The target is a DUF2188 domain-containing protein from Actinokineospora, or possibly one domain of it.

Target sequence: MFEPILANYTRDGDDWKVEVTGGDEVLTATAPGLIAARDQADQLAERIAPGDQPRTVVHTLDGDALGFTTAYLTARLATPPPGPPPATDEATTA

The binder is an antibody Fv, with this starting sequence: VH: EVQLQQSGAELVKPGASVKLSCTSSGFTFPNDYIQWVKQRPEEGLEWIGRIHPILKQVKYDPKFQGKATITVDTSSNTAYLQLNSLTSEDTALYYCTRLEFDDLKTFDYWGQGTLVTVSA VL: DIQMTQSPASLSASVGETVTITCRASGNIGFFLSWFQQKQGKSPQLLVYSASNLADGVPSRFSGSGSGTQYSLKINSLQPEDFGTYYCQHLGRTPFTFGGGTKLEIK

Backbone model:
């Protein structure tokens, strides 16, 4: 009954691919970064197990759960907290 | 509300084996690692190893390779630590502990500890 | 394997003083360093995670700092309830070794 949903991440060049498996269903997505890839995996997991009874999602990087956790937290901690938008001196493209 | 309940104290003979348990309550079986930690009064905390309860992946500190075996039973939300070929050096308090990563926060949960006494 | 060198091993201080405990990792562990407090007869409790973030319920007189290989735990305005033993632990890669501990005694 409580079969977990597996989300396995791999690098695909400059992108990330995630394969989400639940029972007999396999869904995939590609994203430009690991944070975005996890957002896609969460949406795919919802498609596999919609409703009021969420299933555990296990995230792995190349089959390694610690590898995923380390990479994900590194990406999240390297992203500055939201603050007032900076002046757009380098991001201004006219 | 999350609790880790450990099995009771053990008094065992040298050369024997013992199996300690750690049962989770207040949540379903965690999708992060369950870890075991040894503490002798004068040596502080020693990390024994961890298991991913769903993937069944186990890692040990090399010092405990062959001494310790970590397993889980997901149907009962229970992790186990088996200690083999006991000696007086294994007399210690043994904790199970769990780390949970939620958003950018880390939470820890510790059992109350199980005292193992190895006595000739 | 990454080894944690924690200092000092013991420390006596008066109520109201500021104390600092340090940990050095033998290899780069980035921000993956936690601090724990263990009071006599109790299980350890998380004080600081990710080098500098206070766990819920931890008084603001505690602070953590550092990255890479050098980390510190600072306790401002030491209180009698801060008596106990403090440990660092890294979560860089297994084995997740602890520092040797710092026993803090109140004068």
């Amino acid at each position: 009954m409580f079969e977990p949903i597996l989300a396995n991440y791999t690098r695909d060049g400059d992108d990330w691919k995630v394969e989400v498996t639940g029972g007999d269903e396999v869904l995939t997505a590609t994203a430009p970064g690991l944070i975005a890839a996890r957002d896609q995996a969460d949406q795919l997991a919802e498609r596999i197990a919609p409703g009021d009874q969420p299933r555990t999602v296990v995230h792995t990087l190349d089959g390694d759960a610690l590898g995923f956790t380390t990479a994900y937290l590194t990406a999240r901690l390297a992203t500055p907290p939201p603050g007032p938008p900076p002046a757009t001196d380098e991001a201004t493209t006219a | 509300e999350v609790q880790l309940q450990q099995s009771g104290a053990e008094l065992v003979k040298p050369g024997a084996s013992v199996k300690l348990s750690c049962t989770s309550s207040g949540f379903t079986f965690p999708n992060d690692y369950i870890q075991w930690v040894k503490q002798r009064p004068e040596e502080g905390l020693e990390w024994i190893g961890r298991i991913h309860p769903i993937l069944k992946q186990v890692k040990y500190d090399p010092k405990f390779q062959g001494k310790a075996t970590i397993t889980v039973d997901t149907s009962s939300n229970t992790a186990y630590l088996q200690l083999n070929s006991l000696t007086s050096e294994d007399t210690a308090l043994y904790y199970c502990t769990r780390l949970e990563f939620d958003d950018l926060k880390t939470f820890d949960y510790w059992g109350q500890g199980t005292l193992v006494t190895v006595s000739a | 394997d990454i080894q944690m060198t924690q200092s000092p091993a013991s420390l006596s201080a008066s109520v109201g003083e500021t104390v600092t405990i340090t940990c050095r990792a033998s290899g780069n562990i980035g921000f993956f360093l936690s601090w724990f407090q263990q009071k006599q007869g109790k299980s350890p409790q998380l004080l600081v995670y990710s080098a500098s973030n206070l766990a819920d319920g931890v008084p603001s007189r505690f602070s953590g700092s550092g990255s890479g290989t050098q980390y510190s735990l600072k306790i401002n305005s030491l209180q009698p309830e801060d008596f106990g033993t403090y440990y660092c632990q890294h979560l860089g890669r297994t084995p997740f070794t602890f520092g040797g501990g710092t026993k803090l005694e109140i004068k």

The site combines a helical face, including target A65, L66, T69, T70, L73, T74 and L77, with a strand-and-loop patch around target P4, T56, V58 and G63. Numbering is sequential along each chain and follows no antibody scheme. Nothing here is measured experimentally; structures and binding effects alike are computational predictions.

Trial 1. Does heavy-chain Y33R leave the target bound more firmly than the starting design does?

Result: No, it is predicted to bind less firmly. The change replaces an aromatic ring in CDR-H1 with a flexible, positively charged side chain. Neither design can be placed reliably on the target, so contacts cannot explain the difference. The starting design remains the running best.

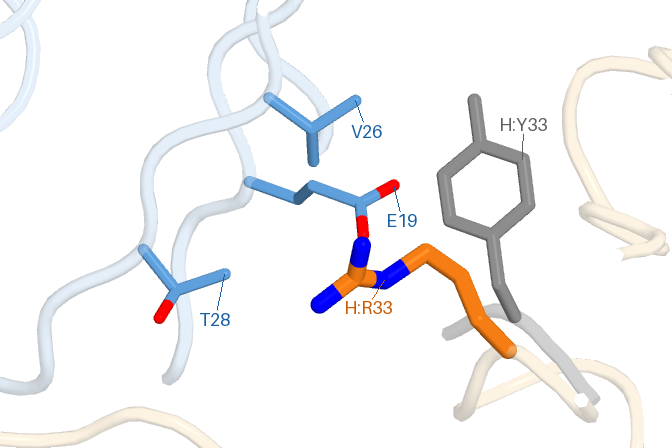
Heavy-chain Y33R near target E19, V26 and T28, with the old binder laid onto the new pose, the old side chain gray, the new one orange and target residues blue. These views use one predicted model apiece and draw its polar contacts as dashes; the text counts only contacts that most of the models share.

Trial 2. Is heavy-chain R50W affinity-enhancing, affinity-reducing or affinity-neutral?

Result: Affinity-enhancing, by prediction. The binder now takes a definite pose, with the CDR-H2 tryptophan resting against target L66. A broad, largely nonpolar ring plausibly suits this leucine better than a charged arginine does, at least in this design. The change is carried forward.

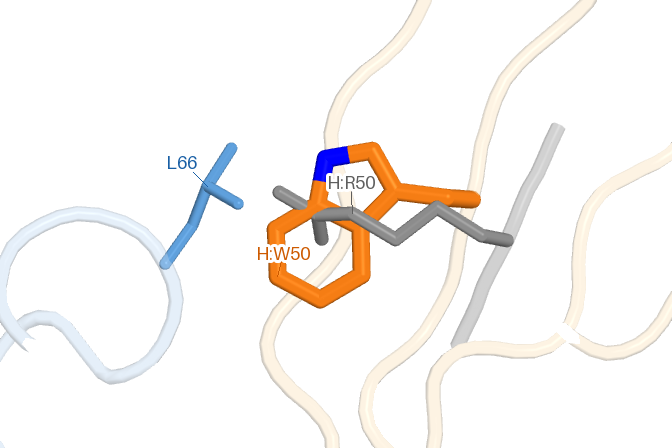
Heavy-chain R50W beside target L66.

Trial 3. How does heavy-chain P30G affect this binder compared with the running best?

Result: It probably outperforms the running best, and it is kept. Neither residue makes a lasting contact with the target. Nearby, heavy-chain Y33 leaves target A65 and moves its hydrogen bond to the backbone of target L66, while heavy-chain Q57 also loses its bond to A65. Glycine may let CDR-H1 settle into a shape that proline restricts.

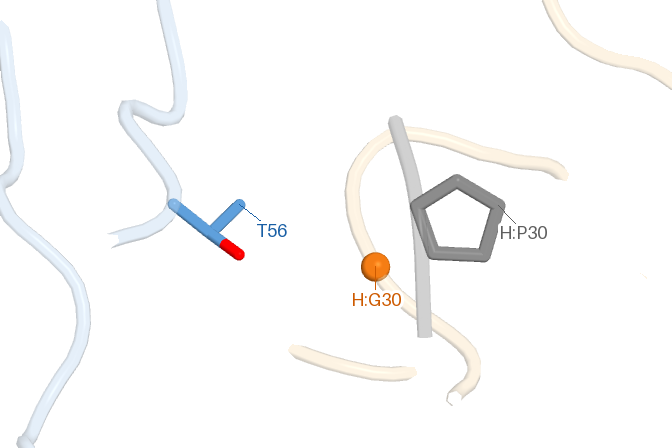
Heavy-chain P30G with target T56.

Trial 4. Should the light-chain L91F variant be considered a downgrade from the running best?

Result: Yes, a predicted downgrade. The CDR-L3 leucine grazes target L66, whereas phenylalanine finds no consistent partner. Heavy-chain Y33 regains its bond to the target A65 backbone and light-chain F32 reaches target T74, so the contacts do not readily explain the loss. The ring may fit poorly within the antibody. Leucine stays.

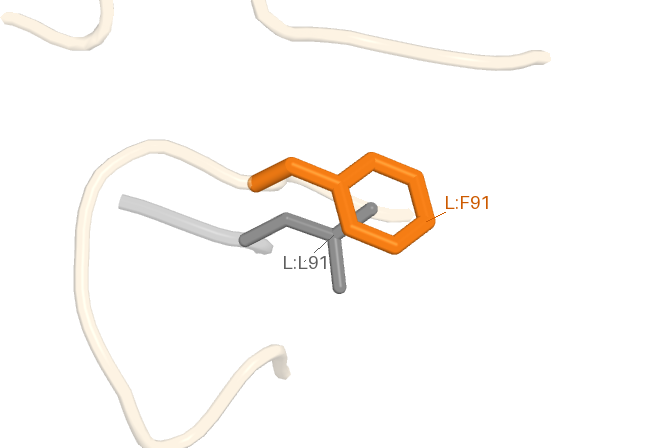
Light-chain L91F, with no target residue close enough to draw.

Trial 5. Does heavy-chain N31V+L104D with light-chain G92F hurt binding?

Result: Yes, it hurts predicted binding badly, and the set is dropped. Heavy-chain N31 lies against target T56 and V58 and hydrogen-bonds to the V57 backbone; a valine side chain cannot make that bond and only brushes the area. Heavy-chain L104 leans on target R76, which aspartate scarcely reaches, and the salt bridge from heavy-chain D103 to R76 disappears. Light-chain F92 merely skims target T70. These losses probably outweigh new packing on target L73, T74 and L77, though no single change can be blamed.

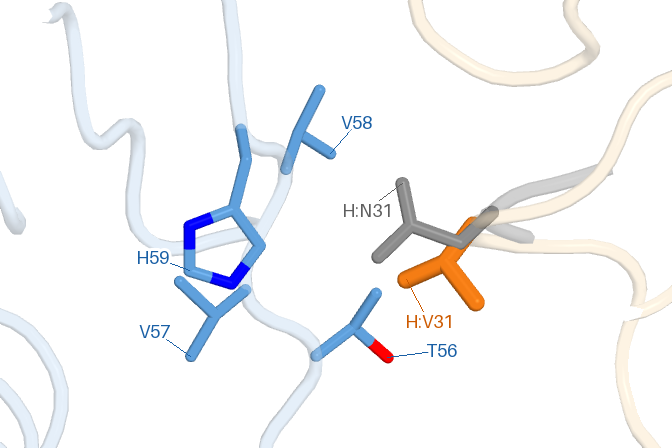
Heavy-chain N31V with target T56, V57, V58 and H59.

Trial 6. Does heavy-chain L104M with light-chain F31T+F32I hold the target more firmly than the running best does?

Result: No, about as firmly in the prediction. Methionine preserves the packing on target R76. In CDR-L1, the smaller threonine loosens contact with target L77, and isoleucine keeps target L73 but gives up T70. Heavy-chain Y33 gains packing on target T69 and hydrogen bonds to it and the A65 backbone, which may compensate. The changes are not kept.

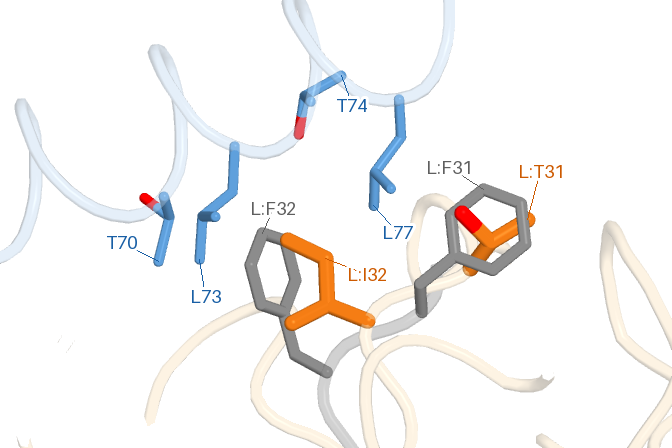
Light-chain F31T+F32I with target T70, L73, T74 and L77.

Trial 7. Is heavy-chain Y33F+F101A with light-chain G92S affinity-enhancing, affinity-reducing or affinity-neutral?

Result: Affinity-enhancing, as computed, and all three changes are carried forward. Lacking tyrosine's hydroxyl, heavy-chain F33 gives up a hydrogen bond but covers target A65 as well as L66. In CDR-H3, the ring's packing on target T69 gives way to a hydrogen bond from the alanine's backbone. Light-chain S92 only grazes target T70.

Heavy-chain L104 also moves from target R76 onto L66 and T69. The heavy-chain D103 salt bridge and the heavy-chain N31 bond to target V57 are lost, so neither appears essential. A closer fit against the helix may explain the gain, but the credit belongs to the set.

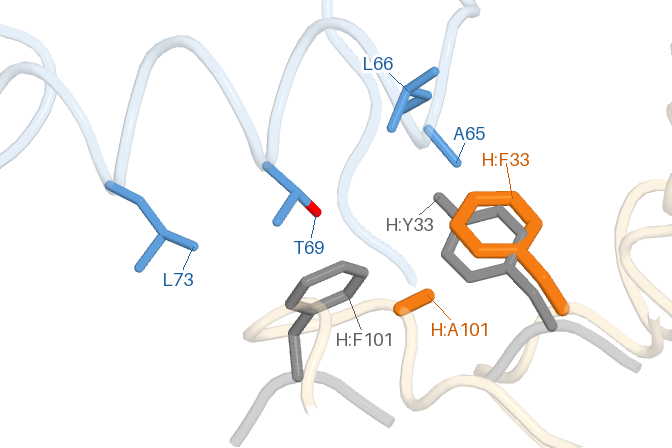
Heavy-chain Y33F+F101A with target A65, L66, T69 and L73.

Trial 8. How does heavy-chain F33L+I54P with light-chain F31D compare with the running best?

Result: It probably underperforms, and it is set aside. Heavy-chain L33 trades target A65 for T69, and heavy-chain P54 retains only target V58 where isoleucine spans P4, T56 and V58. Light-chain D31 offers a charge to the nonpolar target L77 and hardly meets it. The pose shifts, bringing heavy-chain W50 onto the helix but pulling heavy-chain N31 and H52 off target V58 and breaking the backbone bond to T69. Poorer nonpolar coverage is a likely cause.

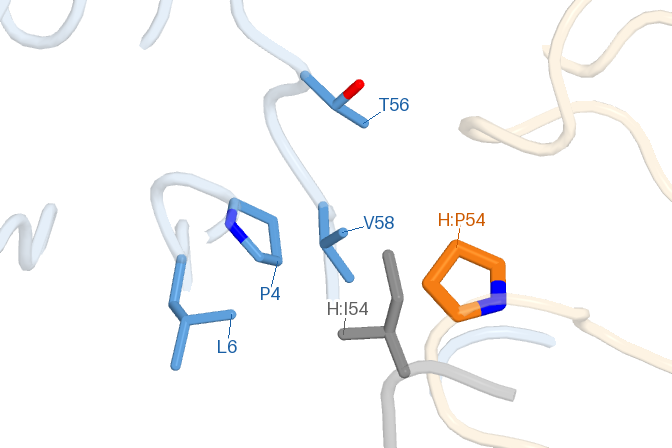
Heavy-chain I54P with target P4, L6, T56 and V58.

Trial 9. Should heavy-chain H52L+I54H+L104N count as a downgrade from the running best?

Result: Yes, a large predicted downgrade, and it is discarded. In the running best, heavy-chain H52 and I54 press on target V58, while heavy-chain L104 covers target L66 and T69. The variant has no reliable pose. Replacing hydrophobic side chains with more polar ones at both the strand and the helix may loosen two anchors at once.

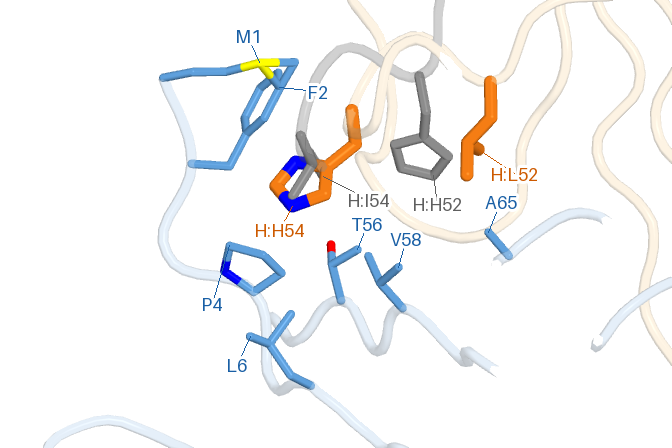
Heavy-chain H52L+I54H with target residues including P4, L6, T56 and V58.

Trial 10. Does heavy-chain V58T hurt binding?

Result: No, predicted binding is essentially unchanged. This CDR-H2 position, distinct from the target's own V58, holds no lasting contact with either side chain. Threonine is close to valine in shape, and its hydroxyl apparently matters little here. Valine stays.

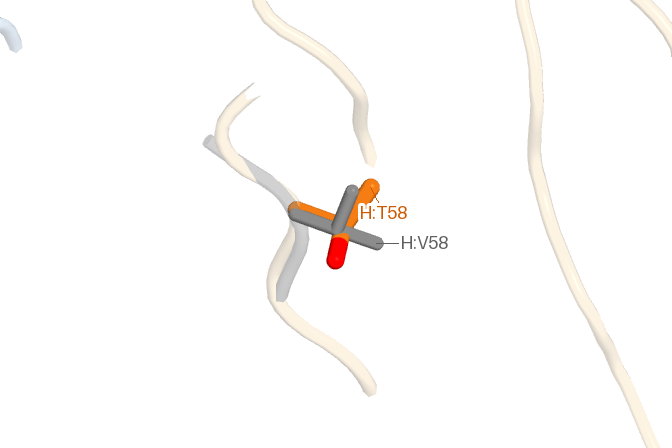
Heavy-chain V58T, with no target residue near enough to show.

Trial 11. Does heavy-chain W50R leave the target bound more firmly than the running best does?

Result: No, it is modelled as binding about as firmly. The tryptophan no longer has a steady hold on the target, and the restored arginine only brushes target D64 and L66. A change that helps establish a pose can evidently become dispensable as other contacts develop. Tryptophan is retained.

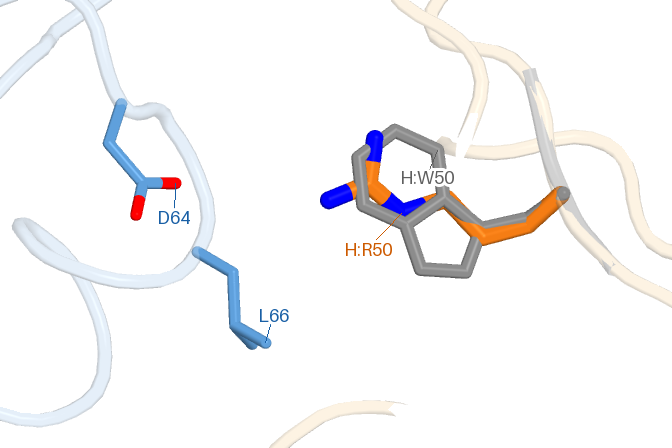
Heavy-chain W50R near target D64 and L66, with the old binder laid onto the new pose.

Trial 12. Where does heavy-chain P53V belong: affinity-enhancing, affinity-reducing or affinity-neutral?

Result: It is predicted to be affinity-enhancing and joins the running best. Neither proline nor valine consistently touches the target, so direct contacts do not explain the gain. The position lies between heavy-chain H52 and I54, and removing proline's backbone constraint may help those neighbours sit against target V58.

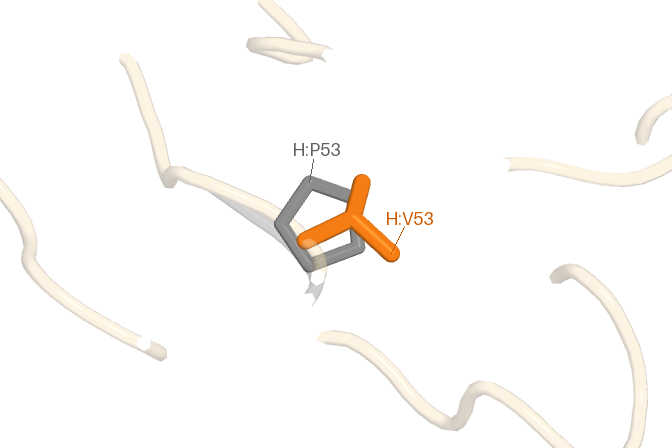
Heavy-chain P53V, with the old binder laid onto the new pose and no target residue close enough to draw.

Trial 13. How does light-chain S92P fare against the running best?

Result: It probably underperforms, so serine stays. Both residues lightly touch target L66 and T70, and heavy-chain L104 even gains packing on target L73. The contacts leave the loss unexplained. Proline's rigidity or its missing backbone NH may suit this part of CDR-L3 poorly.

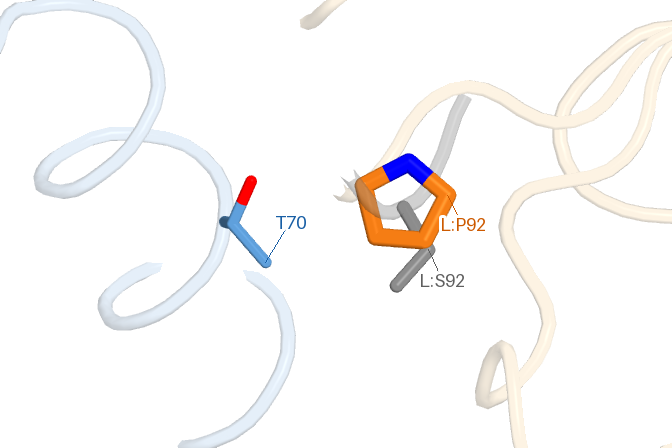
Light-chain S92P beside target T70.

Trial 14. Is heavy-chain F33E with light-chain N53L+S92T a downgrade from the running best?

Result: Yes, a severe downgrade in the prediction, and none of it is kept. Glutamate hydrogen-bonds to target T69, but abandons target A65 and puts a charge against L66, which is probably costly. Light-chain position 53 in CDR-L2 remains without a steady contact, and light-chain T92 only skims target T70 and T74. The pose shifts, and despite some new contacts, heavy-chain I54 loses target P4, heavy-chain L104 loses target L66, and heavy-chain A101 loses its bond to target T69.

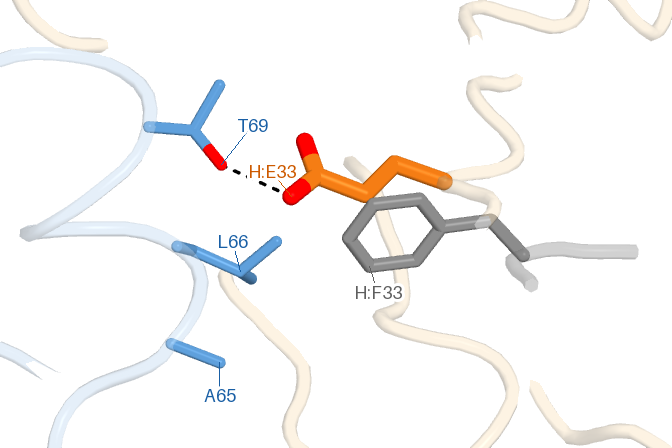
Heavy-chain F33E with target A65, L66 and T69.

Trial 15. Does heavy-chain L55F hurt binding?

Result: Yes, it is expected to hurt binding, and leucine stays. The larger CDR-H2 side chain keeps target V58 and adds T60. Meanwhile, heavy-chain Q57 exchanges its hydrogen bond to the target G63 backbone for bonds to target D64 and the A65 backbone. The ring may push the loop into a less favorable arrangement despite the added contacts.

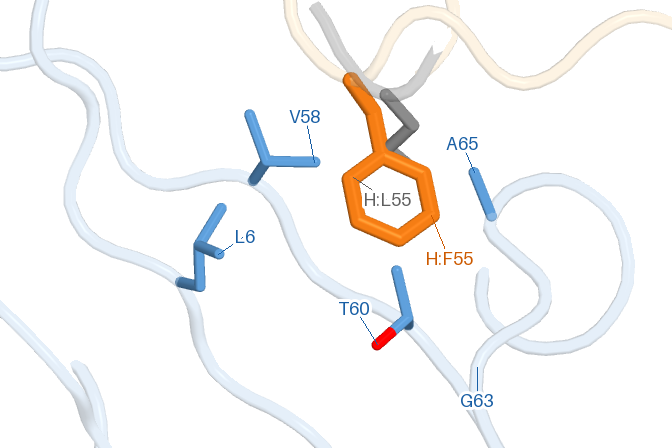
Heavy-chain L55F with target L6, V58, T60, G63 and A65.

Trial 16. With heavy-chain V53 now in place, does heavy-chain W50R hold the target more firmly than the running best does?

Result: No, the predicted hold is again about the same. Tryptophan makes no persistent contact, and arginine just reaches target L66. The position seems to contribute little to this interface, and tryptophan remains.

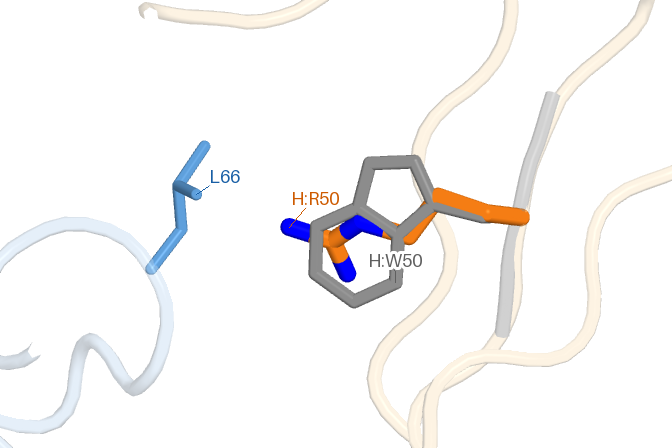
Heavy-chain W50R beside target L66.

The overall best is the design from trial 12, carrying heavy-chain P30G+Y33F+R50W+P53V+F101A and light-chain G92S. It is predicted to bind far better than the starting design, with a confidently modelled interface.

Final sequence: VH: EVQLQQSGAELVKPGASVKLSCTSSGFTFGNDFIQWVKQRPEEGLEWIGWIHVILKQVKYDPKFQGKATITVDTSSNTAYLQLNSLTSEDTALYYCTRLEADDLKTFDYWGQGTLVTVSA VL: DIQMTQSPASLSASVGETVTITCRASGNIGFFLSWFQQKQGKSPQLLVYSASNLADGVPSRFSGSGSGTQYSLKINSLQPEDFGTYYCQHLSRTPFTFGGGTKLEIK

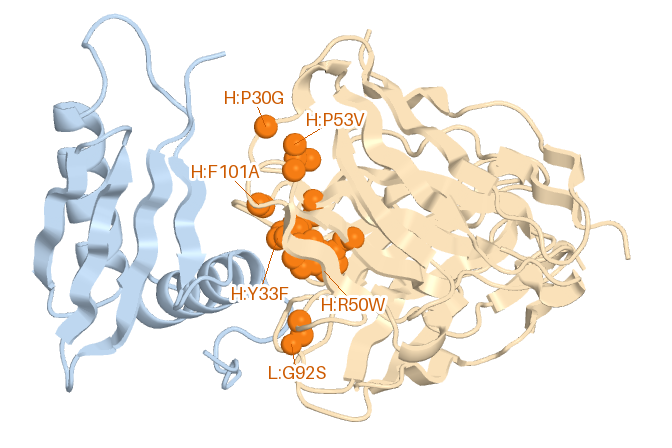
The whole final complex, with the target pale blue, the binder pale orange and side chains that differ from the start as orange spheres.

Against this target, the predictions favor largely nonpolar coverage of both the strand patch and the helix. Heavy-chain N31, H52, I54 and L55 gather around target V58, with the isoleucine also reaching target P4, and leucine is preferred to phenylalanine at heavy-chain 55. Target L66 is met by aromatic heavy-chain F33 and light-chain F96 and by aliphatic heavy-chain L104. Light-chain F31 and F32 cover target T70, L73 and L77, although smaller residues there are tolerated alongside methionine at heavy-chain 104. Hydrogen bonds run from heavy-chain Q57 to the target G63 backbone, and from the backbone of the small heavy-chain A101 to target T69.

Behind these contacts, the predictions favor glycine at heavy-chain 30 and valine at heavy-chain 53 over proline, while heavy-chain 50 accepts tryptophan or arginine once the rest of the interface is in place. They disfavor arginine at heavy-chain 33, phenylalanine at light-chain 91 and proline at light-chain 92. Less certainly, since the evidence comes from combined changes, they also argue against glutamate at heavy-chain 33, aspartate at light-chain 31, proline or histidine at heavy-chain 54, and short polar or acidic side chains at heavy-chain 104.